Minibinder design against a Flavobacteriales PepSY-like protein

The target was the putative beta-lactamase-inhibitor-like PepSY-like domain-containing protein from Flavobacteriales.

Target sequence: MKRLFLTGIVAISFAGCSSAQKTEKEGKDSKIPVTVQDAFKKQFPTITDMDWEQEGPNYEAEFENGEVETSVVINASGVILETETEMEPSALPKAILDYLDANYKGQKIKEAAKIVLSNGTVNYEAEVNKKDLIFDNTGTFIKVITE

Starting binder sequence: SEVEDLVDAIRRDMREIFGRSFVLQRIFGKLRKKVRSRLSKGEEITEEELLEMFKEALEEQKEESKGSPKTPGYEEEDFQEILEAFEEALEKLA

The two are predicted to dock like this:
């Protein structure tokens, strides 16, 4: 679907918030509790460039760790609940690949991730047809996330 | 900075559309690096310049995704959808 380009040059004029965070030295995430930021820094001491989201009671950081895109979910108490790391779709467990071949025939896997929960549980995610499918480590389908 | 806040707002809007996406995450990582480089030189960034910087980041990612074993299912149409979403979000939020 094509969209009309608006060529108007508009100076970006935000209501300037002069509380633009005192030299957070790249971190500039004052909306993220110190406890959460400290937990992140303890686990990932060399990562200074990340995006934060608040989702309900939890906080999610997205970042590049080496050449691997990574996401972590941390609760307000500073416990890392989940770590999601990018992986090659072809490296997914065979049972998952077989499931996708059978149920999403002819559709390519766009992305895949390994998910490690705080209790050590390992799940996998595959993105197919704009859906994020979650599997356990034996290849059993758990759920779909749409959005 | 105001530009960085705008980028963050656009990223949130696009995340609502595309969900968690490592390709999108990479594109915004590239955009932030370009924005910080310009801001570190004391330069201002117009909306038009921000859009061009996004297009550059998108093209870099598209080239990196070619033949990549991590993103085998991305096609030209996916990148076109991402660009259109950025354009719409920029118009809405700027």
């Amino acid at each position: 679907m094509k969209r009309l380009f608006l060529t108007g040059i508009v100076a970006i004029s935000f209501a300037g918030c002069s509380s633009a965070q005192k030299t957070e030295k790249e971190g500039k995430d004052s909306k993220i509790p110190v406890t959460v930021q400290d937990a992140f820094k303890k686990q990932f001491p060399t990562i200074t460039d990340m995006d934060w989201e608040q989702e309900g009671p939890n906080y999610e950081a997205e970042f590049e760790n080496g050449e691997v895109e990574t996401s972590v979910v941390i609760n307000a108490s500073g416990v890392i609940l989940e770590t999601e790391t990018e992986m090659e779709p072809s490296a997914l467990p065979k049972a998952i690949l077989d499931y996708l071949d059978a149920n999403y025939k002819g559709q390519k896997i766009k992305e895949a991730a390994k998910i490690v929960l705080s209790n050590g549980t390992v799940n996998y995610e595959a993105e197919v047809n704009k859906k994020d499918l979650i599997f356990d480590n034996t290849g059993t389908f758990i759920k779909v996330i749409t959005e | 900075s105001e530009v960085e806040d705008l980028v963050d707002a656009i990223r949130r809007d696009m995340r609502e559309i595309f969900g968690r996406s490592f390709v999108l995450q990479r594109i915004f990582g590239k955009l932030r690096k370009k924005v910080r480089s310009r801001l570190s030189k004391g330069e201002e960034i117009t909306e038009e310049e921000l859009l061009e910087m996004f297009k550059e980041a998108l093209e870099e990612q598209k080239e990196e995704s070619k033949g990549s074993p991590k993103t085998p299912g991305y096609e030209e149409e996916d990148f076109q959808e991402i660009l259109e979403a950025f354009e719409e979000a920029l118009e809405k939020l700027a």

All structures and binding effects described here were computed, and none was measured.

Candidate 1. E2Q+E16G+F22V was made on the starting binder, the first reference. Binder E2 and E16 only grazed the target, while F22 lay against target E69, E84, E86, E111 and A113. The candidate ranked worse. V22 kept a backbone hydrogen bond to target E111 but no longer reached E84 or A113, suggesting that valine was too small for this patch.

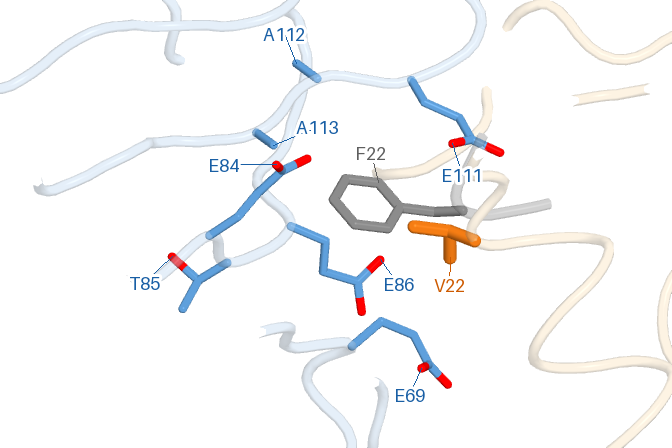
F22V near target E69, E84, E86, E111 and A113, with the old side chain gray, the new one orange and target residues blue. In every panel, a dashed line is a polar contact in that particular model; only those that persist from model to model count as bonds in the text.

Candidate 2. R11H+R12N+R32I replaced three binder arginines that formed salt bridges: R11 with target E53 and E62, R12 with E53, and R32 with D51. Predicted binding was worse. The replacements made little or no contact and the binder shifted, probably because this acidic edge had lost several positive partners at once.

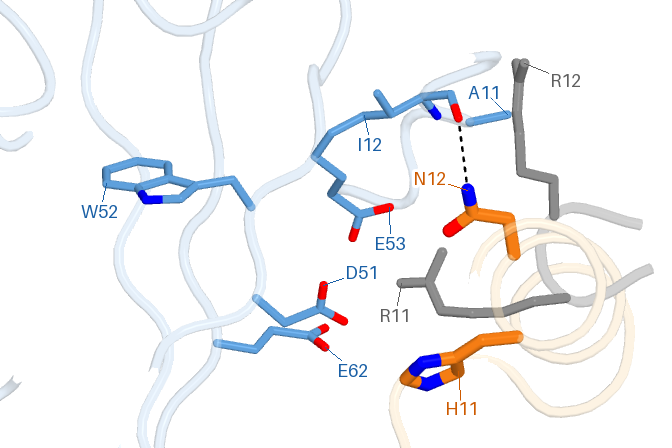
R11H+R12N near target D51, E53 and E62.

Candidate 3. R11G+L51F+K55N removed binder R11's bridges to target E53 and E62 and altered two helix 3 residues with no stable contact. The ranking hardly moved, and the reference stayed. In a shifted pose, G11 made no lasting contact and binder F51 met target R3. The R11 bridges therefore seemed dispensable.

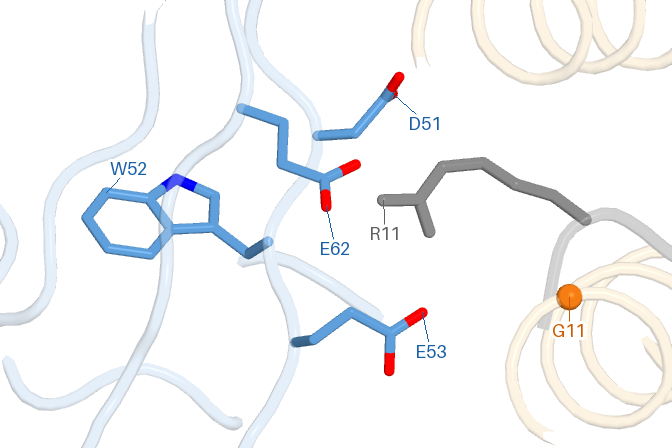
R11G near target D51, E53 and E62.

Candidate 4. G19R+G29R+K70Y changed binder G19, whose backbone bonded to target E147; G29, which lacked a stable contact; and K70, which bridged to target E86 and bonded to the E67 backbone. It ranked better and became the reference. The pose shifted, with R19 against target I145, R29 bridging to D51 and E69, and Y70 lying along E86, M87 and E88. Added charge pairing and packing both plausibly helped, though their shares could not be separated.

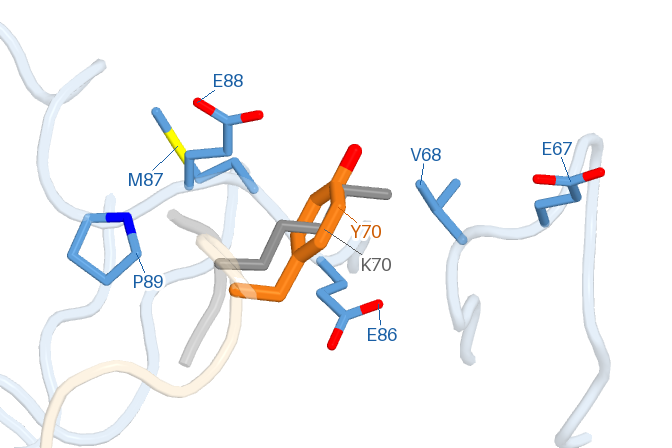
K70Y near target E67, E86, M87 and E88.

Candidate 5. R15K+Q25Y+R29K altered binder R15, which bridged to target E55, E60 and E62; Q25, which hydrogen-bonded to E69 and the T70 backbone; and R29, which bridged to D51 and E69. The changes were predicted to destabilize the complex. K15 paired with target E53 and E60, K29 with E64 and E69, and Y25 took over R29's contacts with D51, E62 and F63. Lysine may have matched clustered carboxylates less well than arginine's broad guanidinium group, or tyrosine may have crowded the site.

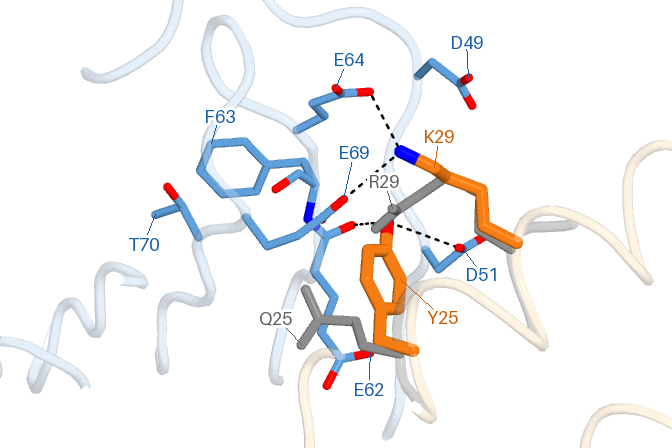
Q25Y+R29K near target D51, E62, F63, E64 and E69.

Candidate 6. Y70R+P72R+G73N reworked the binder loop in which Y70 rested on target E86, M87 and E88, P72 rested on P89, and G73 bonded to the I109 backbone. It ranked level with the reference and was not kept. R70 retained the packing and bridged to target E86, while N73 engaged K108, I109 and K110. R72 lost the P89 contact, which may have cancelled any gain.

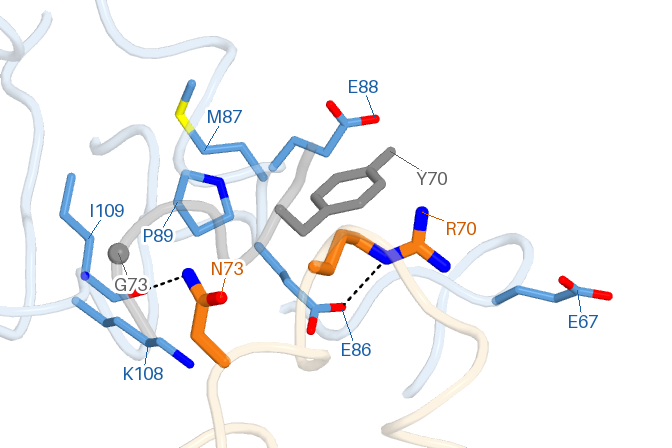
Y70R+G73N near target E86, M87, E88, K108 and I109.

Candidate 7. R26E+Y74Q+E81Q changed binder R26, which bridged to target E69 and E86; Y74, which lay on K110 and hydrogen-bonded to E111; and E81, which bridged to K130. This candidate was predicted to bind far worse. The binder took a different pose, with all three new residues largely out of contact. Charge reversal beside two target glutamates and loss of the tyrosine ring were both likely causes.

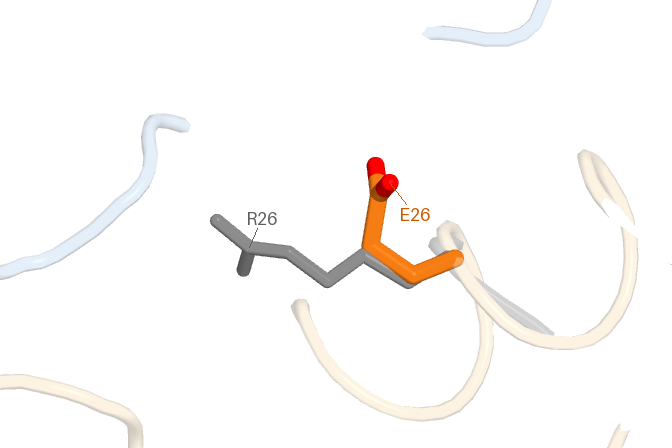
R26E, with the old binder laid onto the new pose and no target residue near enough to draw.

Candidate 8. R11Y+G73N replaced binder R11, now bridging only to target E62, and G73, with its backbone bond to I109. The pair was predicted to stabilize the complex, and the candidate became the reference. Y11 lay across target E53 and E62 and hydrogen-bonded to E62. N73 rested on target K108 and bonded to I109 and K110. Both seemingly improved the fit without adding charge, although neither was tested alone.

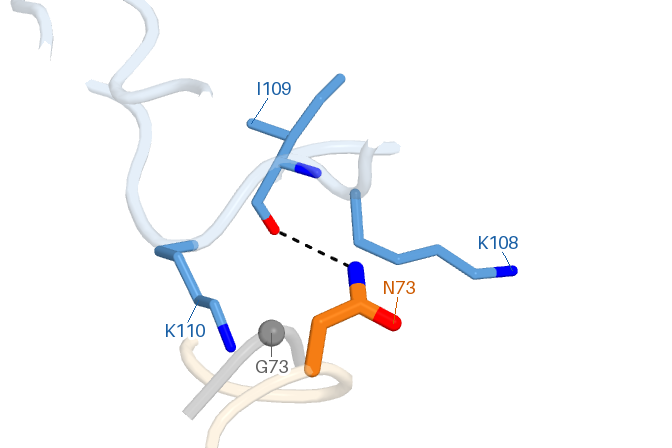
G73N near target K108, I109 and K110.

Candidate 9. Y70F+E75D altered binder Y70, on target E86, M87 and E88, and E75, which only brushed K110. Predicted binding was essentially unchanged, so the reference stood. F70 and D75 made the same contacts as before, implying that the tyrosine hydroxyl contributed little.

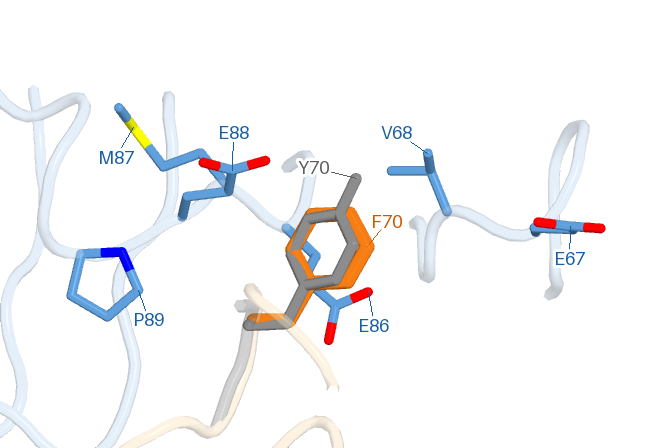
Y70F near target E86, M87 and E88.

Candidate 10. D8S+R12P+E75T changed binder D8, which bridged to target K28 but sat near the like-charged E53; R12, which bridged to E53; and E75, at the fringe of K110. It ranked about the same and was set aside. Both bridges disappeared, and T75 remained peripheral. Relief of repulsion may have offset the losses, or these helix 1 contacts mattered little.

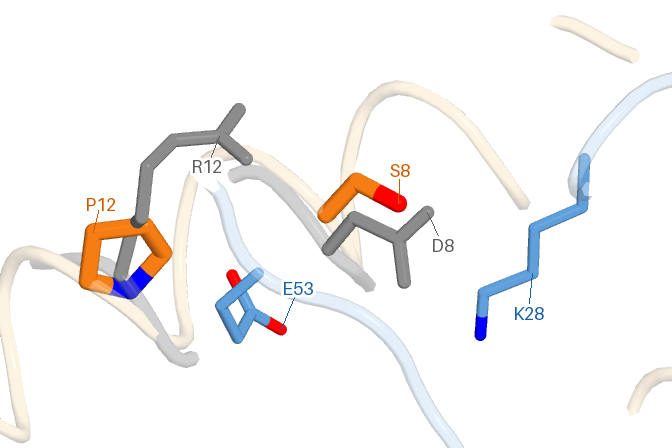
D8S+R12P near target K28 and E53.

Candidate 11. Q25A+T46D+Y70L replaced binder Q25, which touched target E62 and bonded to E69; T46, which had no stable contact; and Y70, on E86, M87 and E88. The ranking again held steady, leaving the reference in place. The pose shifted, A25 made only faint contact, and L70 kept the packing while adding target V68. Glutamine apparently contributed little at 25, and position 70 did not seem to need a ring.

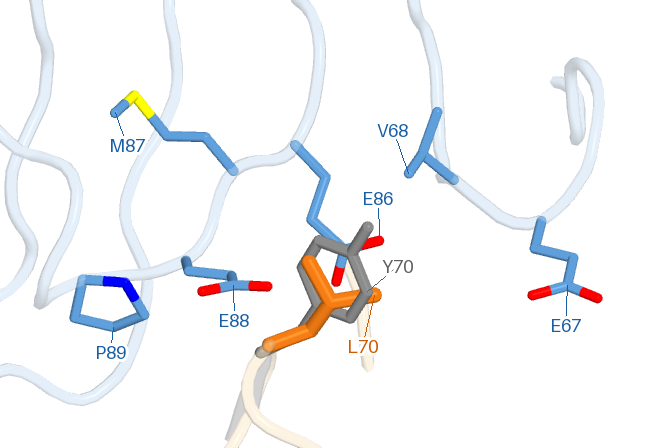
Y70L near target V68, E86, M87 and E88.

Candidate 12. R15F+R29E+Y74A altered binder R15, which bridged to target E60 and E62; R29, which bridged to E69 and touched F63; and Y74, on K110 and E111. The result ranked far worse. No reliable pose emerged, so new contacts could not be assigned. Removing two positive charges, adding a negative one and losing the tyrosine ring probably undermined several anchors together.

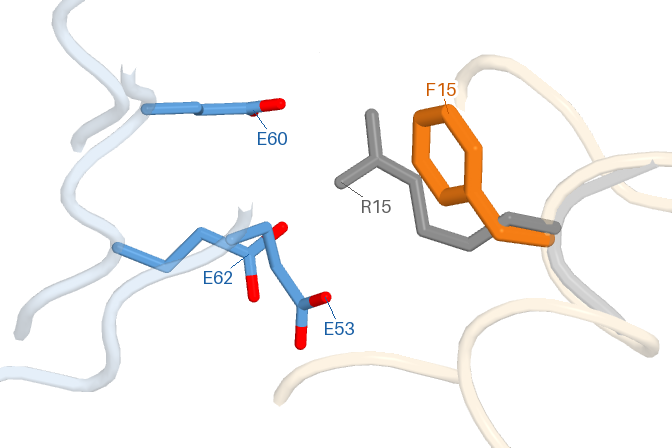
R15F near target E53, E60 and E62, with the variant laid onto the earlier design's pose.

Candidate 13. R32H+T71N+E75P changed binder R32, which bridged to target D51 and E53, and T71 and E75, which both skimmed K110. It was predicted to bind worse. H32 lost contact and the pose shifted. P75 settled on target K110, but binder P72, N73 and Y74 each lost an interaction. The missing arginine, a loop distorted by proline, or both could have been responsible.

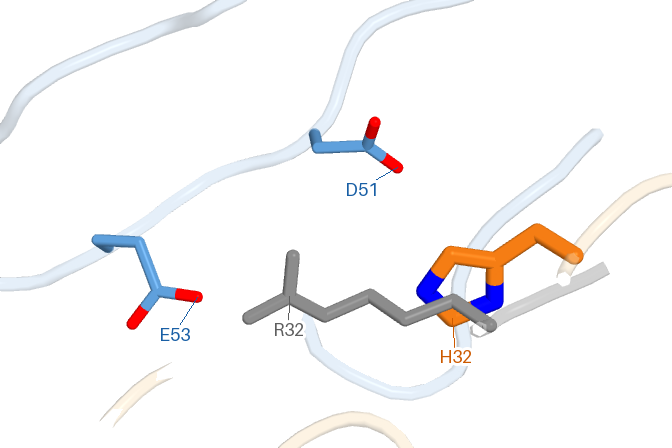
R32H near target D51 and E53.

Candidate 14. E16K+Q25R+E81Y replaced binder E16, which had no stable contact; Q25, on target E62 and E69; and E81, which bridged to K130. The candidate ranked better and took over as the reference. R25 bridged to target E60, E62, E69 and E84, Y81 rested on K130, and K16 stayed out of contact. A cation amid this glutamate cluster was the likeliest reason, though the binder's more positive overall charge may also have helped.

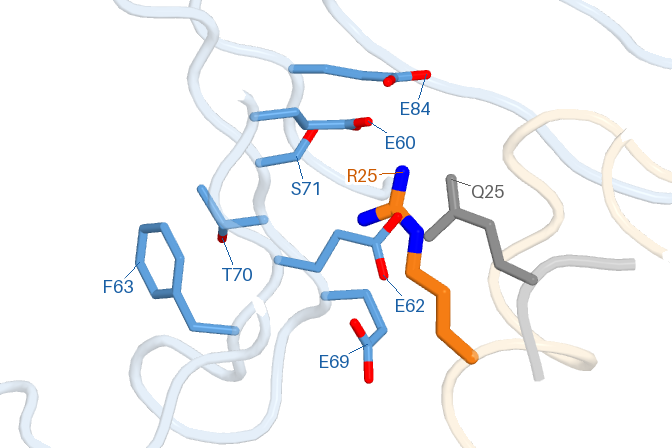
Q25R near target E60, E62, E69 and E84.

Candidate 15. R20M+L50M+E75D altered binder R20, which bridged to target E60, E82 and E84, along with L50 and E75, which made little or no contact. The model predicted a less stable complex. In a shifted pose, M20 moved to a patch including target E111, E127 and D132, and D75 bridged to K110. Since E75D had been tolerated in candidate 9, the lost R20 bridges were the probable cause.

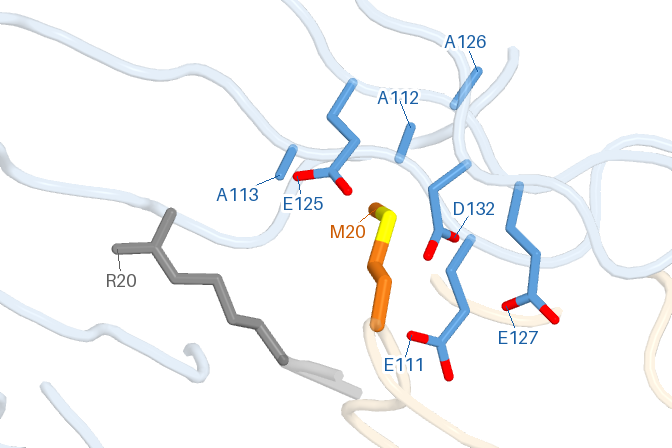
R20M near target E111, E125, E127 and D132.

Candidate 16. R20Y+F22L+E48Y changed binder R20, with those same bridges; F22, on target E69, E84, E86, E111 and A113; and E48, which had no stable contact. It ranked worse than the reference. The binder shifted, and Y20 lay on target E125, D132 and I145. L22, like valine earlier, missed target E84 and A113. New packing apparently could not replace the charge at 20 or the ring at 22.

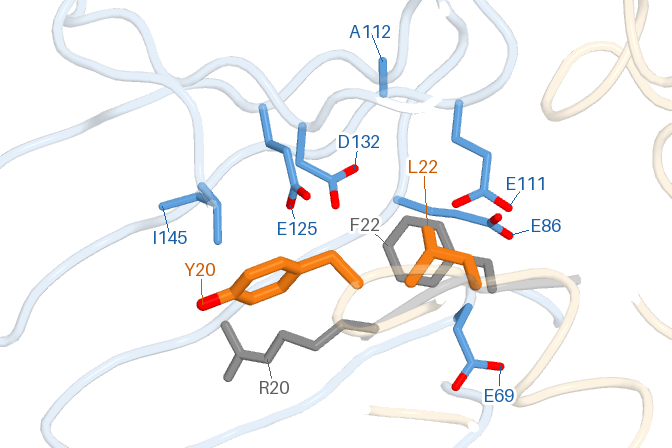
F22L+R20Y near target E69, E86, E111, E125, D132 and I145.

Candidate 17. R15A+R20Q+R25L removed three binder arginines that together bridged to target E55, E60, E62, E69, E82 and E84. Predicted binding was far worse. A15 and Q20 made little or no contact, L25 only rested on target E62 and E69, and binder Y11 lost its contacts as the pose shifted. The glutamate cluster had probably lost too many of its counter-charges.

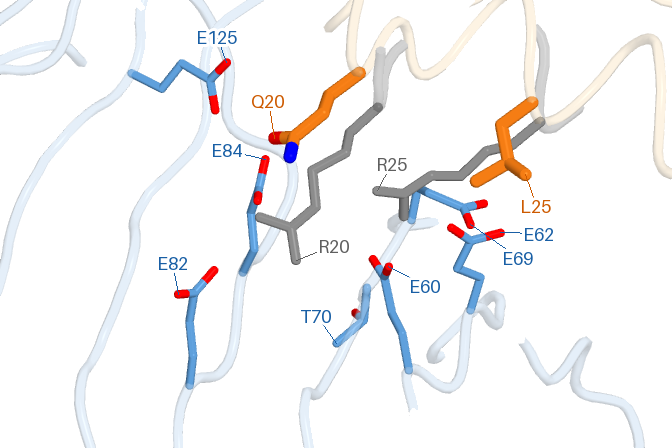
R25L+R20Q near target E60, E62, E69, E82 and E84.

The best design was candidate 14, which carried R11Y+E16K+G19R+Q25R+G29R+K70Y+G73N+E81Y. It ranked far better than the starting binder and had a confidently predicted interface.

Final binder sequence: SEVEDLVDAIYRDMRKIFRRSFVLRRIFRKLRKKVRSRLSKGEEITEEELLEMFKEALEEQKEESKGSPYTPNYEEEDFQYILEAFEEALEKLA

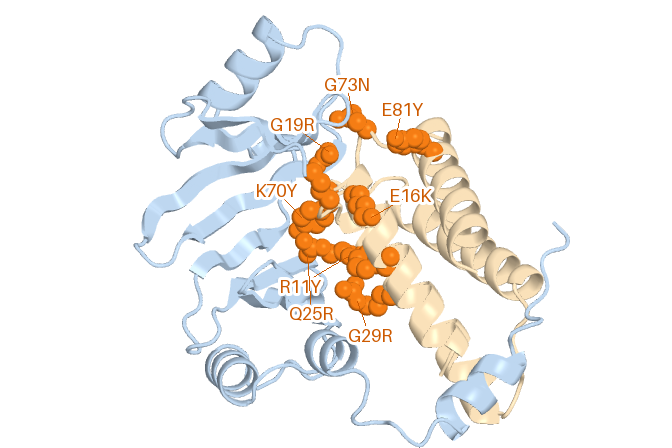
The final complex, with the target pale blue, the binder pale orange and side chains that differ from the start as orange spheres.

The predictions favored arginines facing the target's acidic strands, although changes were always tested in groups. Binder R15, R20 and R25 converged on the cluster around target E60, E62 and E84. R26, R29 and R32 extended the pairing to target E69, E86, E64 and D51, and R19 reached D132.

Around these charges, the predictions favored aromatic rings at binder 22, across target E84 and A113, and at 74, on K110 and E111. The best design also placed tyrosines at 11 and 81, on target E53/E62 and K130, and an asparagine at 73 that bonded to the target backbone. Position 70 accepted several bulky side chains along target E86, M87 and E88, and positions 8 and 12 appeared tolerant. The predictions argued against acidic residues at 26 or 29, smaller side chains at 22 or 74, and removing the arginine at 15, 20 or 32.